Edits to a minibinder against a Cupriavidus DUF4304 protein

The target was a DUF4304 domain-containing protein from an unclassified Cupriavidus.

Target sequence: MMDSKKPFSTSGAFGNAAKKAGFNGAGNTRFIEYSSYWVIINRQKSAYGKQFYVNVGILFKELLEYPLGVGNIGMVLKMKSSIEPHARWRIERSPGMPSDIVERINRSIEGEQMNELELALFETFSSLLAFLSQNHNRSTIRKLHSEGQLPAILLKEV

Starting binder, 86 residues: MSEEQKKIIEILKESNASADAIYDVVAFLVDQGEKDEEFIKEILKIGIDEKEELLEEFKEEYEDSQDDDEDMKKKIEFVIKLLESL

Folding the sequences together gives this model.
């Protein structure tokens, strides 16, 4: 209708898609709180052009050393300040992710197609959340990892 | 400043928060309605050695804000003015 002429922006597309998928936050790091863990997504800019990566992080509430009384800020800090999330992986490697999603994202960036980029990112985030809705605790994530179904980096206390 | 605000400042300093982390924290705070100018300035000062990088991030967010989210544009503009004053 009126948005066919939006300026192309990868950060804008990321933020719009994340908000639409239900993530909280602003800027390059977004999050959702679940009962047993926090889900974090982070846009990591490429040093080589307009491309970017999306990192997924999980912070298990039972493993946190300091109170969440600092709220959602603590989650942002864990992702950004060299404090590693308990589990982390590239979003495109999430179980159930459509196999063409990286290609669609990259084509949309190359063609500067704002609406197509937002759609591809929204589908990416929605697929991540669909996977996580079926796997809501530490033991489930650990099992998927040990079985080779989730190519994640896990801290040893997981 | 409240005790929670002081704790946030402490965590940011102790973790050697990068310009990206400072940007994300401030963007989140203003999105949630934070209006304590002194608190926001103290956070920005932690990253002031990378002032140009911080300004670039906030200006990108300002330009990326949707036309129907004018409140967020004003919040980001407010932060840009604070940062420029430092």
């Amino acid at each position: 209708m009126m948005d066919s002429k939006k300026p192309f922006s990868t950060s804008g597309a990321f933020g719009n898609a994340a908000k639409k998928a239900g993530f909280n936050g602003a800027g390059n790091t977004r999050f959702i709180e679940y009962s047993s863990y926090w889900v974090i997504i982070n846009r990591q800019k490429s040093a080589y052009g307009k491309q970017f990566y999306v990192n997924v992080g999980i912070l298990f509430k039972e493993l946190l050393e300091y109170p969440l009384g600092v709220g959602n800020i603590g989650m942002v800090l864990k992702m950004k300040s060299s404090i590693e999330p308990h589990a982390r992986w590239r979003i495109e490697r999430s179980p159930g992710m459509p196999s063409d999603i990286v290609e669609r994202i990259n084509r949309s960036i190359e063609g500067e197609q704002m609406n197509e980029l937002e759609l591809a990112l929204f589908e990416t985030f929605s697929s991540l959340l669909a996977f996580l809705s079926q796997n809501h605790n530490r033991s489930t994530i650990r099992k998927l990892h040990s079985e080779g179904q989730l190519p994640a980096i896990l801290l040893k206390e997981v | 400043m409240s005790e929670e605000q002081k704790k946030i400042i402490e965590i940011l300093k102790e973790s050697n928060a990068s310009a990206d982390a400072i940007y994300d924290v401030v963007a989140f705070l203003v999105d949630q309605g934070e209006k304590d100018e002194e608190f926001i300035k103290e956070i920005l000062k932690i990253g002031i050695d990378e002032k140009e990088e911080l300004l670039e991030e906030f200006k990108e967010e300002y330009e990326d804000s949707q036309d129907d989210d004018e409140d967020m544009k004003k919040k980001i503009e407010f932060v840009i003015k604070l940062l420029e004053s430092l």

All structures and effects on binding were a model's predictions, not measurements.

1. Asp31Trp replaced a helix 2 residue that grazed target Gly25 and Ala26. Here predicted binding held about steady, and the starting binder remained the parent sequence. The indole covered target Asn24, Gly25, Ala26 and Phe31, but the binder shifted and traded contacts elsewhere, perhaps cancelling any gain.

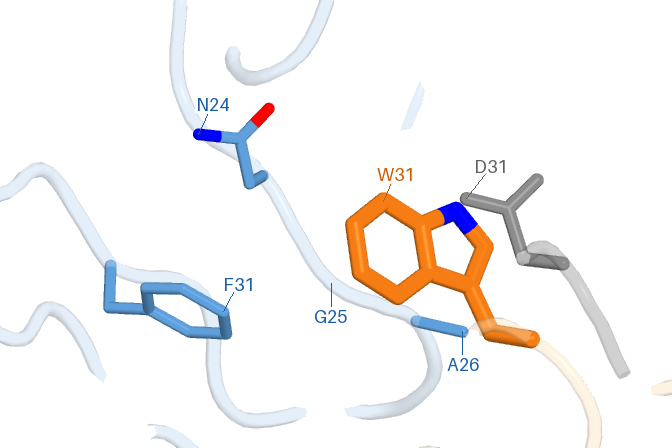
Asp31Trp beside target Asn24, Gly25, Ala26 and Phe31, with the old side chain gray, the new one orange and the target's residues blue. In every panel, a dashed line is a polar contact in that particular model; the text goes by what most predictions agree on, which may be fewer bonds.

2. Ile8Glu/Asp24Glu altered Ile8 in helix 1, which touched target Val70, and Asp24 in helix 2, which hydrogen-bonded to target Thr29 and the Asn28 backbone and paired with Lys80. Carrying both edits, the modelled complex appeared less stable than with the parent sequence. No reliable placement emerged; a charge at a hydrophobic contact may have been costly.

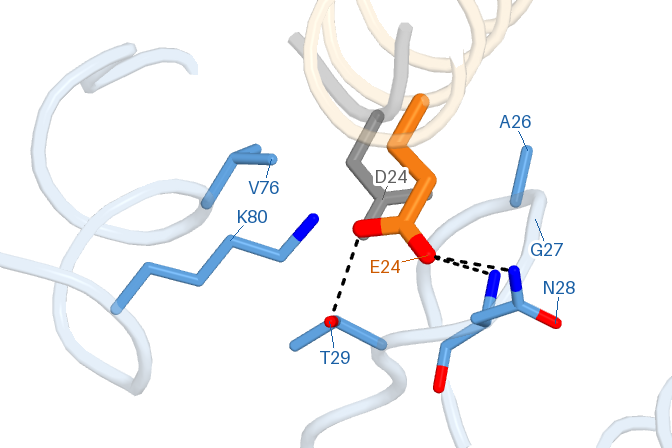
Asp24Glu near target Asn28, Thr29 and Lys80.

3. Ile11Ser/Asp24Glu/Ala27Val changed Asp24 along with Ile11 and Ala27, which rested on target Leu77 and Ala26 respectively. These edits in the binder left predicted binding much as it was and were not kept. In a shifted pose, Ser11 brushed target Met79, Val27 stayed on Ala26, and Glu24 bonded to the backbone of Asn28 and Thr29. Glutamate was thus tolerable at 24, casting suspicion on Ile8Glu in the previous mutant.

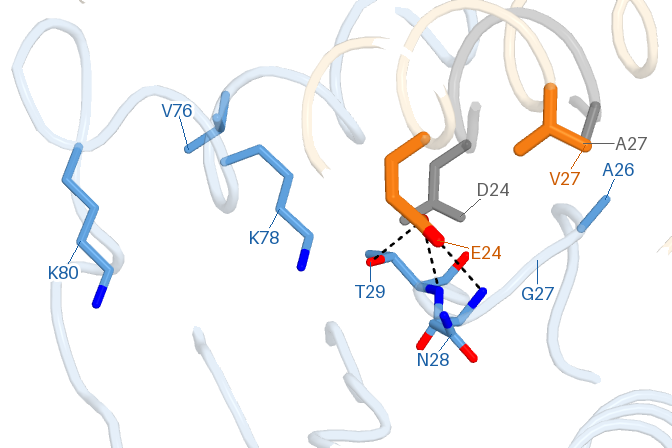
Asp24Glu and Ala27Val near target Ala26, Asn28, Thr29 and Lys78.

4. Tyr23His exchanged a helix 2 ring lying against target Gly27. The edit was predicted to be roughly affinity-neutral, and the parent sequence stood. The binder moved and histidine only skimmed target Gly27 and Asn28, suggesting that the tyrosine had contributed little.

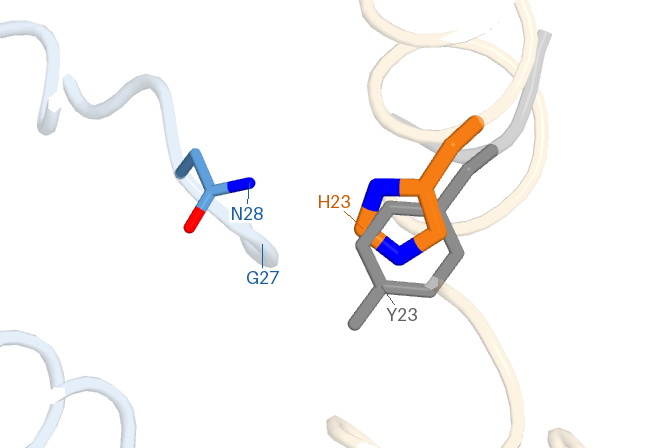
Tyr23His beside target Gly27 and Asn28.

5. Asp20Glu/Asp24Pro/Asp69Arg altered three acids: Asp20 and Asp24 paired with target Lys80, and the loop residue Asp69 with target Lys19. In the modelled complex, this mutant bound far less favorably than the parent sequence. Its position was uncertain. Proline could have disrupted helix 2, and arginine could have repelled the target's Lys19.

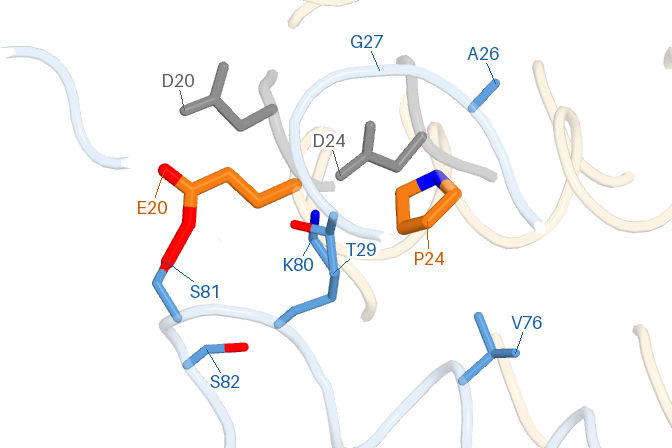
Asp24Pro and Asp20Glu near target Gly27, Thr29 and Lys80.

6. Ile8Leu/Asp31Ile/Met72Phe changed Ile8, on target Val70, Asp31, at the edge of Gly25 and Ala26, and Met72 in helix 5, just reaching Ala26. Here the edits lowered predicted binding. Without a dependable pose, the contacts offered no explanation.

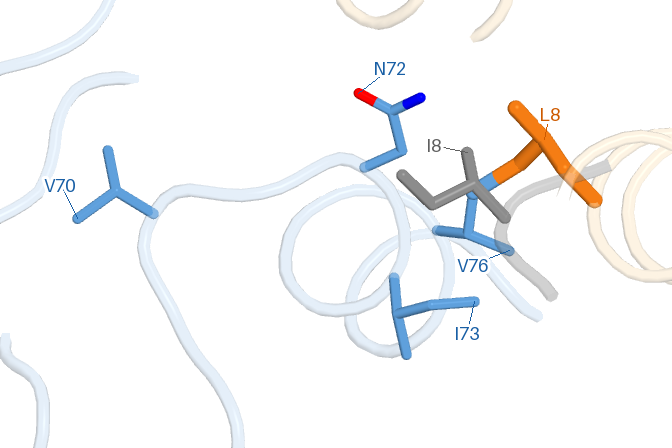
Ile8Leu near target Val70, Asn72, Ile73 and Val76.

7. Glu4Met/Ala27Glu/Glu57Trp replaced Glu4, lightly touching target Gly69 and Val70, Ala27, against Ala26, and Glu57 in helix 4, salt-bridged to Lys45. With these edits, the computed complex appeared less stable and had no well-defined arrangement. Losing the charge pair or crowding target Ala26 could each have contributed.

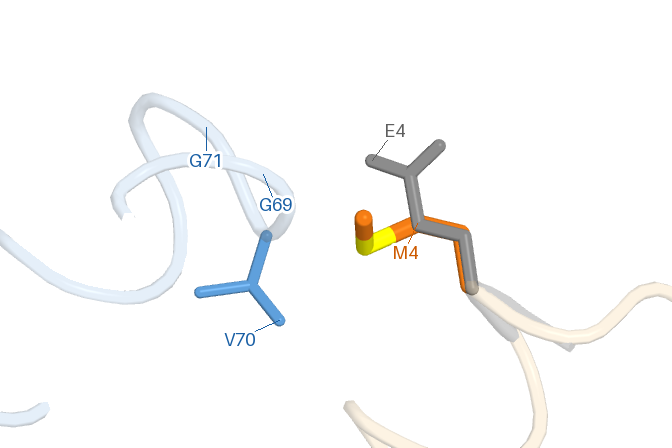
Glu4Met, laid onto the earlier design's pose, near target Gly69, Val70 and Gly71.

8. Leu12Ile altered a helix 1 contact with target Leu77. This edit left expected binding essentially unchanged and was not adopted. Isoleucine met the same residue, so either isomer apparently sufficed.

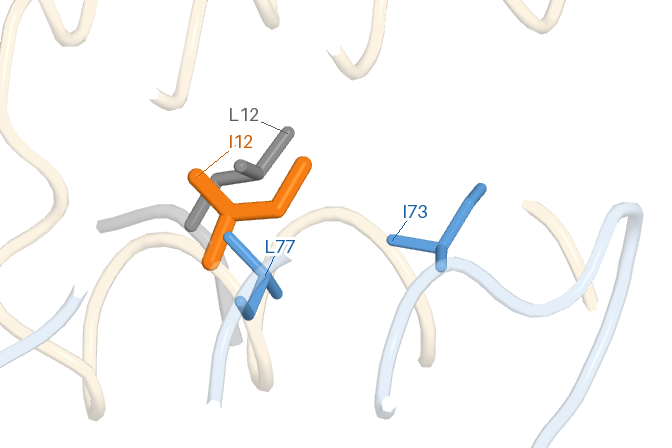
Leu12Ile near target Ile73 and Leu77.

9. Lys7Leu/Phe28Lys changed Lys7, which brushed target Pro67, and Phe28 in helix 2, which lay against target Gly25, Phe31, Asn72 and Ile73. The pair was predicted to be strongly affinity-reducing. The model found no convincing pose; a long, charged side chain plausibly suited this largely nonpolar site poorly.

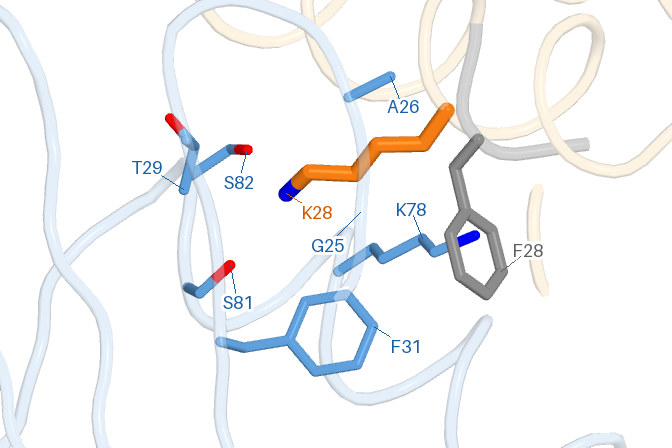
Phe28Lys near target Gly25, Ala26, Thr29 and Phe31.

10. Phe28Asn alone removed the same ring from target Gly25, Phe31, Asn72 and Ile73. In the modelled complex, the mutant bound far more favorably, and it became the parent sequence. Asparagine hydrogen-bonded to the backbone of target Ala26 and touched Val76, while the binder's contacts with Val70 and Ile73 lapsed. A short, neutral amide probably let the helix settle against the target's loop while satisfying an exposed backbone group.

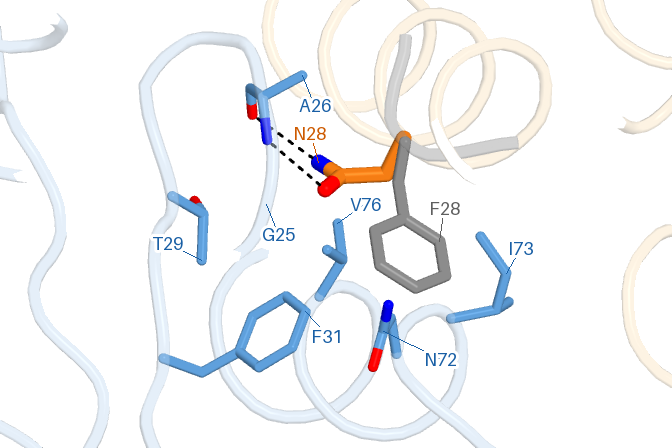
Phe28Asn near target Gly25, Ala26, Phe31, Ile73 and Val76.

11. Glu4Phe/Asp24Leu changed Glu4, now without a steady partner, and Asp24, still bonded to target Asn28, Thr29 and Lys80. Here predicted binding fell sharply, and the binder could not be placed reliably. Leucine could make none of aspartate's polar bonds, a likely cause, though not an isolated one.

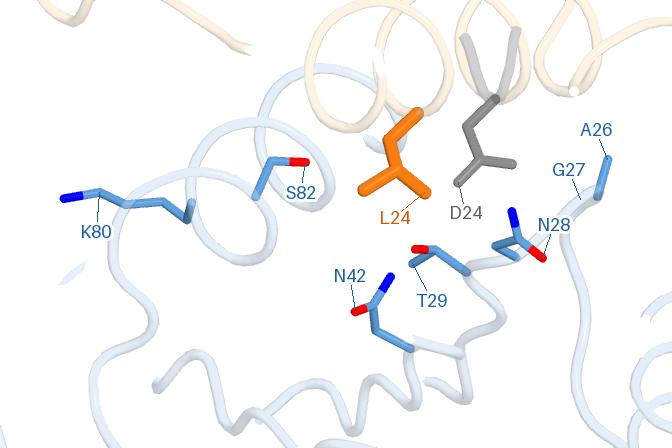
Asp24Leu near target Asn28, Thr29 and Lys80.

12. Ile11Met/Asp24Thr replaced Ile11, on target Leu77, and the same polar network at Asp24. Carrying these edits, the modelled complex appeared much less stable, with no trustworthy pose. Threonine's hydroxyl was presumably no substitute for a carboxylate, although methionine may have shared the blame.

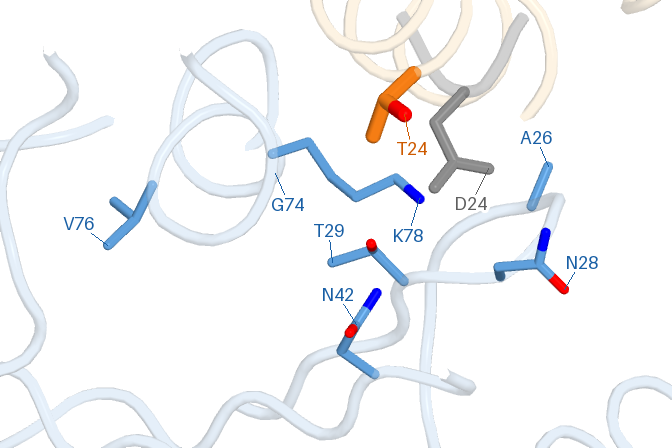
Asp24Thr near target Ala26, Asn28 and Thr29.

13. Glu57Leu/Gln66Asn altered the salt bridge to target Lys45 and a binder loop's hydrogen bond to target Asn16. These edits weakened predicted binding. Leu57 found no lasting partner and Asn66 merely grazed target Lys6, so the loss of both polar links offered a reasonable explanation.

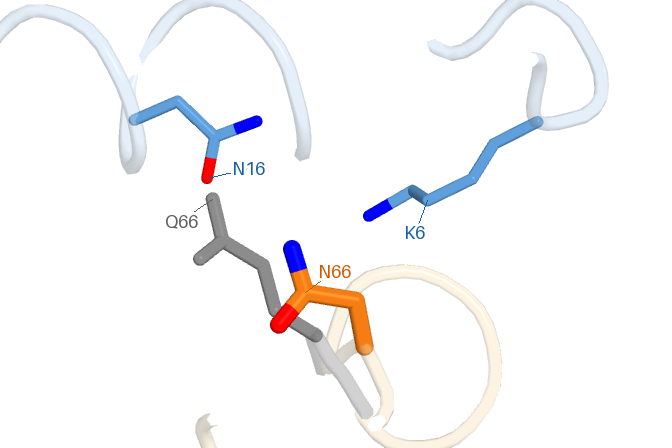
Gln66Asn near target Lys6 and Asn16.

14. Ala21Glu/Asp31Trp/Ser65Leu changed Ala21 and Asp31, against target Lys80 and Ala26 respectively, and Ser65, a loop residue with no steady contact. The combination was predicted to be affinity-enhancing and became the parent sequence. Glu21 stayed against target Lys80, Leu65 brushed Lys6, and Trp31 covered Asn24, Gly25, Ala26 and Phe31, bonding to the Gly25 backbone. Tryptophan had been neutral in the first mutant, so the gain may have depended on the binder's Asn28 or on the accompanying edits.

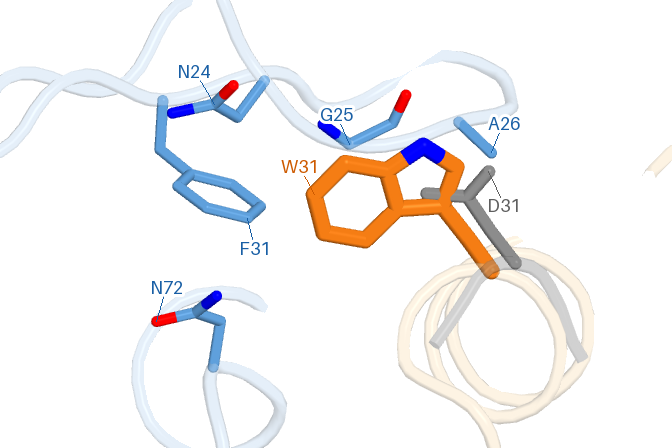
Asp31Trp beside target Asn24, Gly25, Ala26 and Phe31.

15. Tyr23Leu/Asp69Glu replaced the ring on target Gly27 and the acid paired with target Lys19. In the modelled complex, this mutant bound more favorably, and it was carried forward. Glu69 kept the salt bridge, Leu23 scarcely reached target Asn28, and the binder's Trp31 lost its hydrogen bond. These contacts did not explain the improvement.

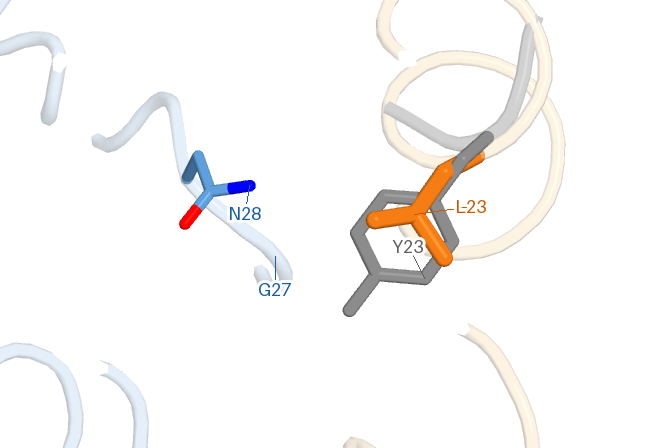
Tyr23Leu beside target Gly27 and Asn28.

16. Asn28Gln/Phe39Asn/Glu60Asp changed Asn28, now nestled among target Gly25, Ala26, Met75 and Met79, Phe39 in helix 3, grazing Asn72, and Glu60 in helix 4, bonded to Ser11. Here predicted binding dropped steeply. Gln28 still bonded to the target's Ala26 backbone, but Asn39 and Asp60 lacked steady partners, and helix 1 lost contacts with target Asn72, Ile73 and Val76. One extra methylene at 28 may have displaced the binder, while Asp60 was perhaps too short.

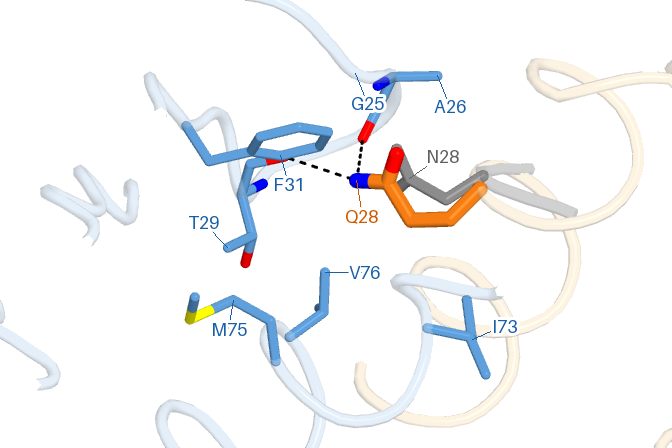
Asn28Gln near target Gly25, Ala26, Thr29 and Ile73.

17. Val25Phe/Asn28Tyr/Gln32Asp altered Asn28 and two helix 2 neighbors: Val25, on target Met79, and Gln32, which touched Met75 and bonded to Asn72 and the Gly71 backbone. With these edits, the computed complex appeared far less stable. Phe25 met target Ile73, Tyr28 met Phe31, Asp32 disengaged, and the same helix 1 contacts vanished. The two rings probably forced the shift in pose.

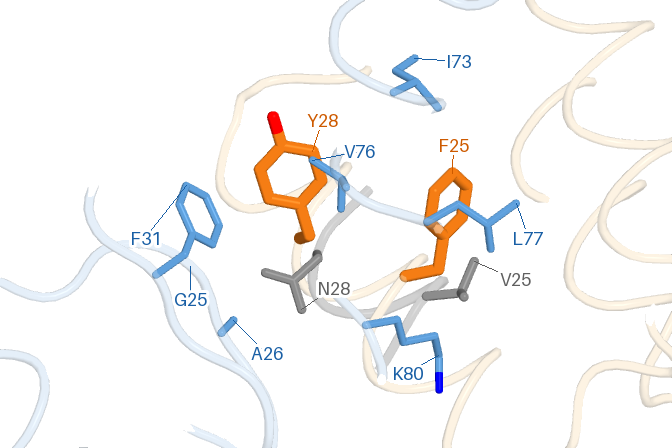
Asn28Tyr and Val25Phe near target Ala26, Phe31 and Ile73.

18. Asn28Phe/Trp31Asp restored two starting residues, replacing the amide bonded to target Ala26 and the indole spread over Asn24, Gly25, Ala26, Phe31 and Met75. These edits greatly weakened predicted binding. Phe28 returned to target Phe31, Asn72 and Ile73, Asp31 held no steady contact, and helix 1 again lost contacts as the binder moved. This fitted the inference that bulk at 28 obstructed the preferred pose.

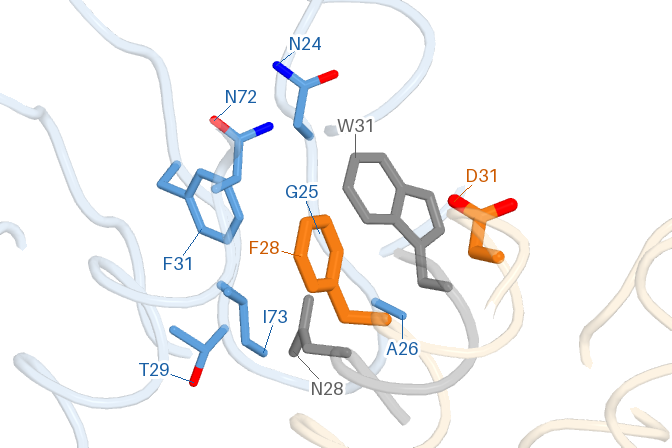
Asn28Phe and Trp31Asp near target Gly25, Ala26, Phe31 and Ile73.

The best design overall was mutant 15, carrying Ala21Glu/Tyr23Leu/Phe28Asn/Asp31Trp/Ser65Leu/Asp69Glu. It was predicted to bind far better than the starting binder, with a confidently modelled interface.

Final binder: MSEEQKKIIEILKESNASADEILDVVANLVWQGEKDEEFIKEILKIGIDEKEELLEEFKEEYEDLQDDEEDMKKKIEFVIKLLESL

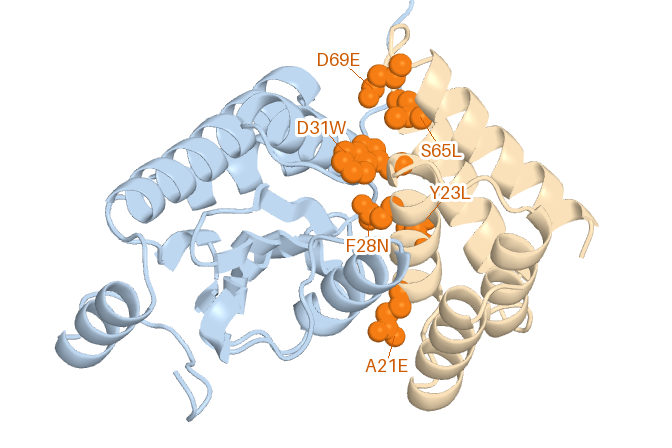
The whole final complex, with the target pale blue, the binder pale orange and side chains that differed from the start as orange spheres.

The predictions favored an interface centered on binder helix 2. Position 28 was best filled by a small, neutral amide bonded to the backbone of target Ala26; Phe28Asn was the only edit to bring a gain alone. Position 24 favored a carboxylate facing target Asn28 and Thr29. Alongside the binder's Asn28, tryptophan at 31 suited the surface around target Gly25 and Phe31. Binder Ile8, Val25 and Leu29 supplied aliphatic packing against the target helix from Asn72 to Met79, with Gln32 bonding at its start.

Farther out, the favored design placed acids at 20 and 57 against target Lys45 and at 69 against Lys19, with Glu60 and Asp64 bonding to target Ser11 and Gln66 to Asn16. The predictions disfavored aromatic or longer side chains at 28, loss of the acid at 24, charge reversal at 69, and shortened or nonpolar replacements for the outer polar contacts, although most of this evidence came from combined edits.